# Side-chain changes in a nanobody against a DUF736 domain-containing protein

Target, a DUF736 domain-containing protein from Alphaproteobacteria: MNIGTIQSNAQGHLSGSLATVMVAMTFALREVESRNEKAPRFEILTRNTGGAFVQIGALWEKASLESGECYLQGRIDDPSLTRPLPITAFKQNDGSYNVVWSRPRARQRVDAFAPAGQA

Starting nanobody (VHH): EVQLVESGGGVVQPGGSLRLSCAASGFTIRNAVLYWYRQAAGIERELIASILGSDFIWYVDSVKGRFTISRDNSENTMYLQMNSLRAEDTGLYYCAADRTSESGYETEFYWGQGTLVTVSS

Here is the predicted structure of the unmutated complex.
């Protein structure tokens, strides 16, 4: 389901918002400049009540197996959340992203020697 | 070597204006969170403004409408335009920066040395 958006300003800086029943927030994306191939593409930052920025998550660039198109995937987490919020962001024609969430499906077992399903 | 150097402090009358500069070296400010703090004598250092990119700007209520934070990525410099200065704005002004480490998983926080602003008649 669509739970938010990410948009760029004229200078290419990305910011966004999330809205769920329990969460309403804005955030900024900070591009990560690292030679580490495992590093995320972006950090997700929001301001706390005192005006300082706090990191609440990260986004990695992934490629769709079907189309080869790039998308962003990661999660938002904070001590105030009951559990991490996994998110995926898909780029739109206008250069914005739709931020989506999906309830994980349990995998069914298909035979006796297969590992148990999960996420 | 990472350095932040403030300049532009001085003595000004109430109602006057000053523009502070924070020149960064050893890193580019483009992807950093940048801050202005101030410290009056005998008081803890107070965050007064923050900026990330061009869109995420915050001010403490006591300076909102009078102070403007900005950045010039091409000059690798942050600014604080201070208008309608009051006696209670007197203090030592520090810039600070928060950047992602080389690993990409941690942040590094740096302080400037401070520049003195005195507002007196």

The site combined a strand surface, including target A28, L45 and F53 and the charged R30, E43 and R47, with a loop running from V32 to P40. The nanobody's CDR2 lay on the strands, CDR1 reached target R30, E33 and F53, and CDR3 followed the loop. Numbering is sequential along each chain and follows no antibody scheme.

All structures and binding effects were computed with a model, and none was measured. Each step altered the best design so far, called the incumbent.

## CDR1 and CDR3 around target R30

In step 1, T100W lowered computed binding. The threonine had hydrogen-bonded to target E43, whereas tryptophan rested against V32 and E43 without that bond. CDR3 also lost hydrogen bonds to target S34, N36 and K38, suggesting that the bulky ring disturbed the loop's fit.

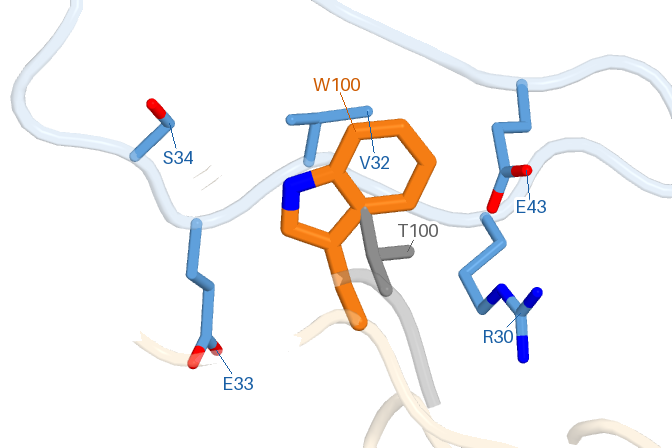
T100W, with the old side chain in gray, the new in orange, and target residues including V32 and E43 in blue. Throughout, dashed lines are the polar contacts of just the one model drawn; some don't hold up in repeat predictions, and the text doesn't count them.

Step 2, N31L, outperformed the starting design in silico and became the incumbent. Leucine gave up a hydrogen bond to target E33 but added contact with E31 and a backbone hydrogen bond to target R30. The binder's own R30 gained a salt bridge to target E31, so the benefit may have come from how CDR1 settled as a whole.

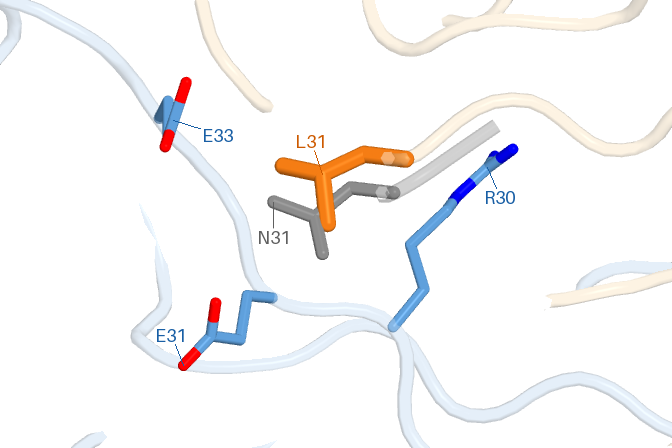
N31L beside target R30, E31 and E33.

Step 3 combined R99Y and T100R, and predicted binding was weaker. Position 99 had little contact before or after. The new R100 formed a salt bridge with target E43 but also approached the positively charged target R30, and CDR3 lost backbone hydrogen bonds to S34 and N36. These costs may have outweighed the new charge pair.

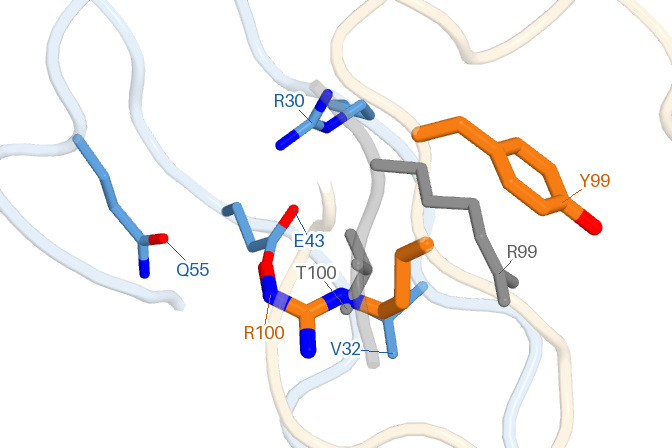
R99Y and T100R near target R30, V32, E43 and Q55.

## CDR2 on the strands, and the flanking loops

With F56T and D98E in step 4, computed binding fell sharply. F56 had covered target S15, A28 and F53, while threonine reached only F53. E98 gained a salt bridge to target R30, but binder L31 lost its hold on that arginine. The missing aromatic surface was a plausible cause, although neither change was tested alone.

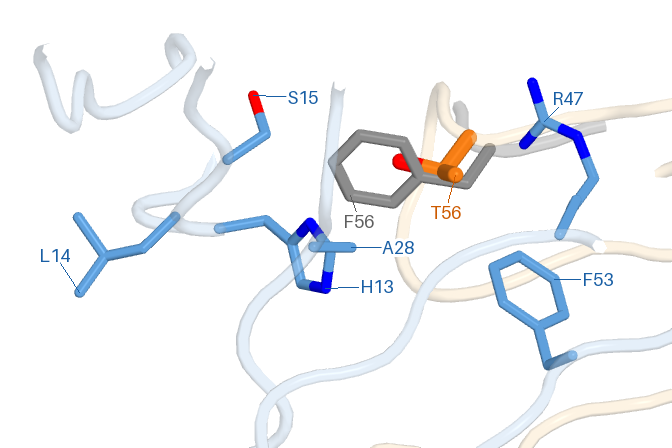
F56T with target S15, A28, R47 and F53.

Step 5, R30K with G53H, underperformed by a wide margin in silico. In the incumbent, binder R30 formed salt bridges with target E31 and E33, and G53 only grazed target H13. The variant could not be placed reliably on the target, so no contacts explained the loss.

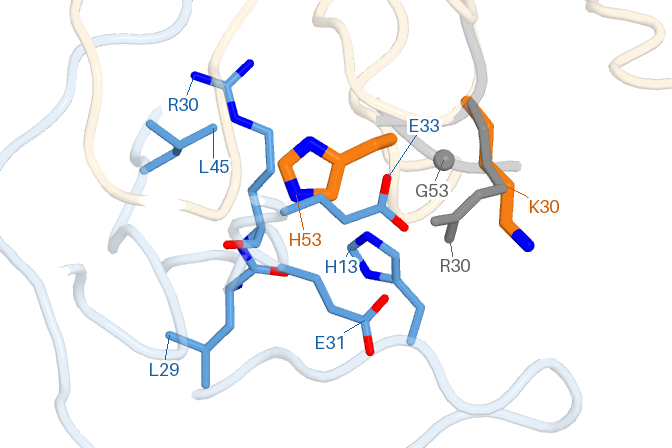
R30K and G53H, overlaid on the earlier design's pose, near target H13, E31 and E33.

Step 6 introduced L52F and Y105F; predicted binding was stronger, and both were carried forward. Where L52 had touched only target F53 in the incumbent, phenylalanine spread across A28, L29, R30, L45 and F53, as might suit a flat ring on a largely nonpolar patch. F105 stayed against target K38, A39 and P40 but lost W60 and the hydrogen bond to the K38 backbone. Elsewhere, binder S54 gained a hydrogen bond to target N9, and D98 a salt bridge to target R30. This step alone could not apportion the credit.

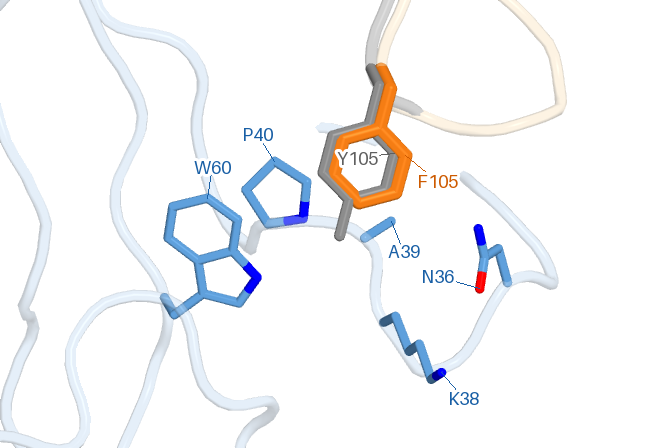
Y105F beside target K38, A39, P40 and W60.

I57Q and W58L, in step 7, made predicted binding much weaker. Position 57 lost only a marginal contact with target R47. W58 had lain along target R47, G50 and G51, and leucine no longer reached G50. Glycines expose backbone that a broad ring can cover, making W58L the likelier cause, though I57Q may have contributed.

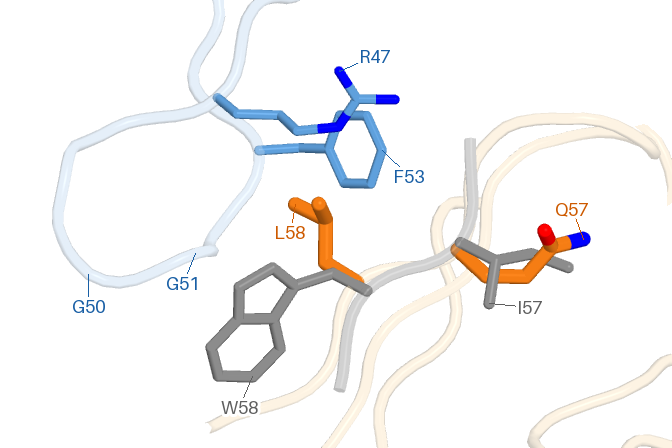
I57Q and W58L near target R47, G50 and G51.

Step 8, S54Y, left computed binding about level and was not kept. Serine's hydrogen bonds to target N9 and Q11 gave way to tyrosine leaning against Q11, apparently an even exchange at this polar edge.

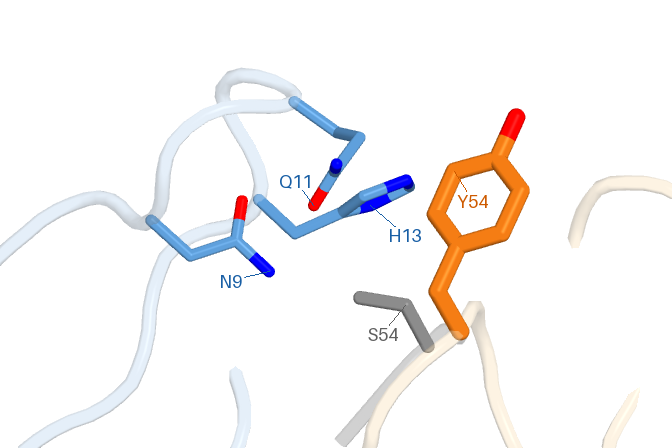
S54Y with target N9, Q11 and H13.

In step 9, F56W raised computed binding and gave a new incumbent. Tryptophan retained contact with target F27, A28 and F53, extended to T26 and R47, and hydrogen-bonded to S15. Its larger ring system and NH donor probably suited a surface that mixes nonpolar groups with hydroxyls.

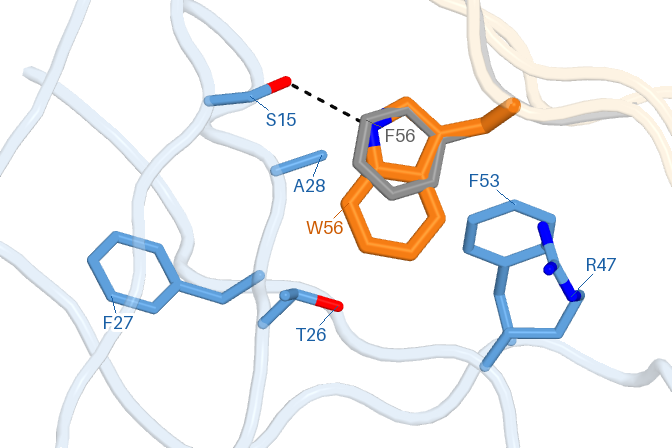
F56W among target S15, T26, F27, A28, R47 and F53.

Step 10 paired V33L with W56Y and underperformed in silico. L33 added contacts with target R30 and L45, and both the Y56 backbone and binder S50 hydrogen-bonded to target R47. However, position 56 lost target S15, T26 and F27, and binder S54 lost its bonds to Q11 and H13. The losses along CDR2 appeared to outweigh the gains.

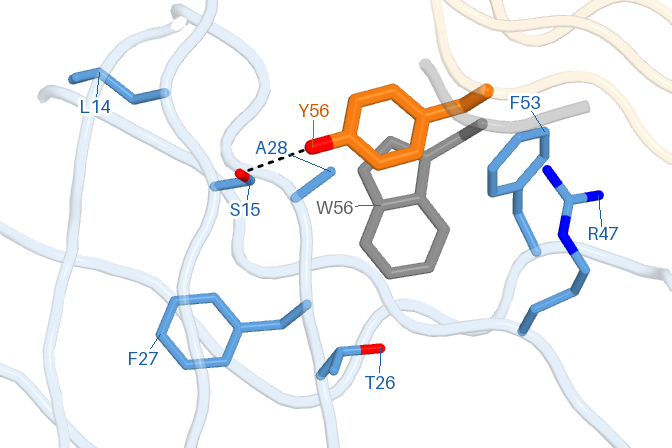
W56Y with target S15, T26, A28, R47 and F53.

After D55A and W56I in step 11, computed binding dropped steeply. Alanine could not keep aspartate's hydrogen bond to target N9, isoleucine retained only target F53, and binder S54 lost a bond to H13. As in step 4, a smaller, branched residue at 56 accompanied a large loss, again alongside a second change.

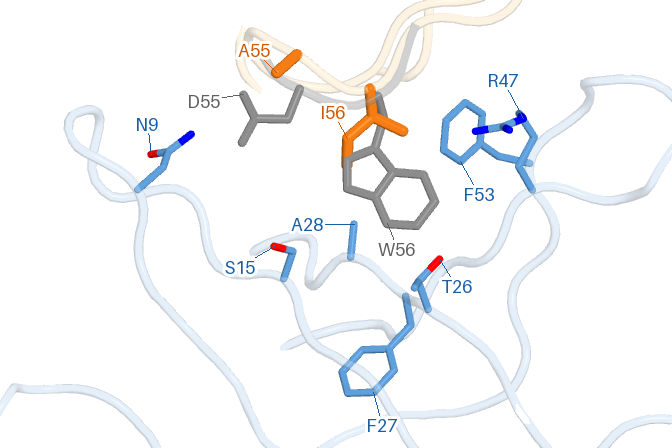
D55A and W56I near target N9, S15, A28 and F53.

## CDR3 along the target loop, and position 52

Step 12, T100K, made no appreciable difference to predicted binding, and T100 stayed. Lysine formed a salt bridge with target E43 and a hydrogen bond to Q55, but gave up threonine's hydrogen bond to target R30 and its contact with V32. With that arginine so close to E43, an added positive charge may have offered little net benefit.

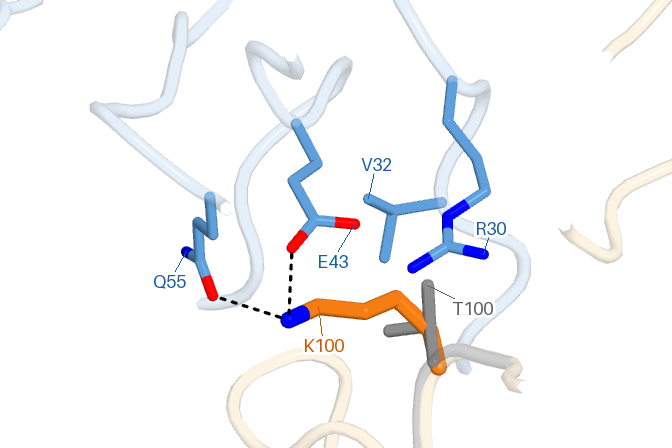
T100K beside target R30, V32, E43 and Q55.

The reversion F105Y in step 13 performed on a par with the incumbent in silico, so F105 remained. The hydrogen bond to the target K38 backbone and the contact with W60 returned, to no evident advantage. Since either ring served here, the gain in step 6 most likely came from L52F.

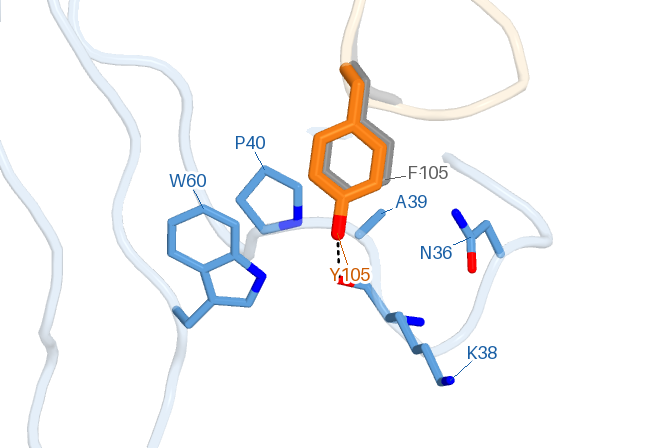
F105Y beside target K38, A39, P40 and W60.

Step 14 combined F52N and T100S, and predicted binding was far weaker. No dependable bound arrangement emerged, leaving the new contacts unknown. Removing the ring that covered target A28, L45 and F53 was chemically more drastic than trimming the threonine beside V32 and E43, but the effects were not separated.

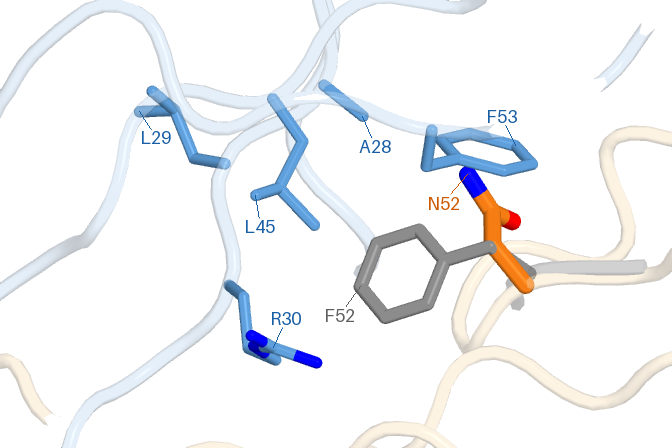
F52N, overlaid on the earlier design's pose, with target A28, L29, R30, L45 and F53.

## The two ends of the CDR1 contact

In step 15, the reversion L31N left computed binding essentially unchanged, and L31 was retained. Asparagine recovered its hydrogen bond to target E33 and lost contact with E31, while binder S54 lost a bond to H13. Leucine's advantage in step 2 thus seemed to depend on the surrounding sequence.

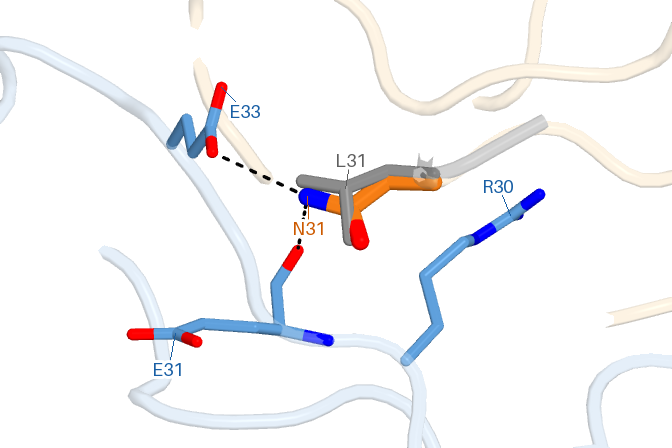
L31N near target R30, E31 and E33.

Y35L, in step 16, underperformed in silico and was dropped. Tyrosine had rested against target A52 and F53 and hydrogen-bonded to the F53 backbone. Leucine made no lasting contact, probably because it is shorter and lacks the hydroxyl.

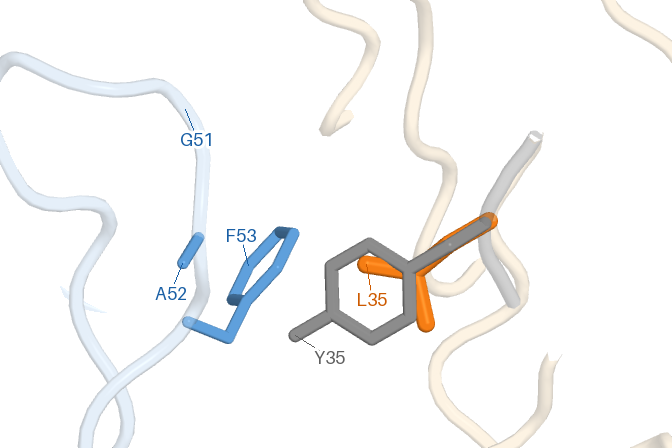
Y35L with target G51, A52 and F53.

## The whole interface

The best design was the incumbent from step 9, carrying N31L, L52F, F56W and Y105F. Its predicted binding was far stronger than that of the starting nanobody, and its interface was modelled with confidence.

Final sequence: EVQLVESGGGVVQPGGSLRLSCAASGFTIRLAVLYWYRQAAGIERELIASIFGSDWIWYVDSVKGRFTISRDNSENTMYLQMNSLRAEDTGLYYCAADRTSESGFETEFYWGQGTLVTVSS

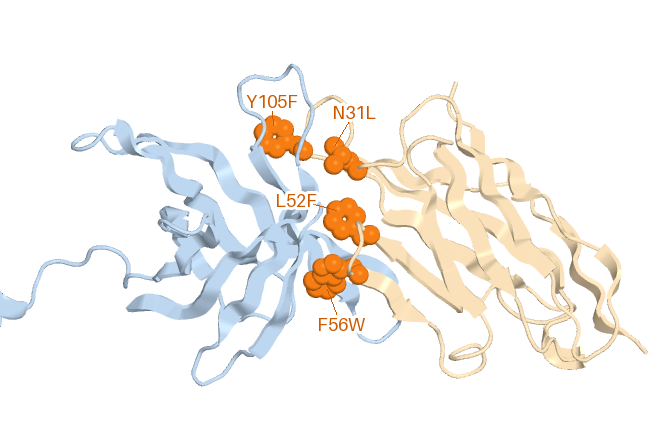
The final complex, with the target in pale blue, the binder in pale orange, and side chains that differ from the start as orange spheres.

The predictions favored broad aromatic coverage around target F53. On the binder, that meant phenylalanine at 52 over target A28 and L45, tryptophan at 56 reaching S15 and T26, tryptophan at 58 along G50 and G51, and tyrosine at 35 bonding to the F53 backbone. Every variant that shrank one of these residues fared worse, although most also carried a second change.

The edges were more permissive: leucine or asparagine served at binder position 31 in the final background, serine or tyrosine at 54, and phenylalanine or tyrosine at 105. At 100, threonine sufficed and lysine was tolerated, while tryptophan was disfavored, as was arginine paired with R99Y. On the weaker evidence of paired changes, the predictions also favored leaving binder R30, G53 and D55 in place.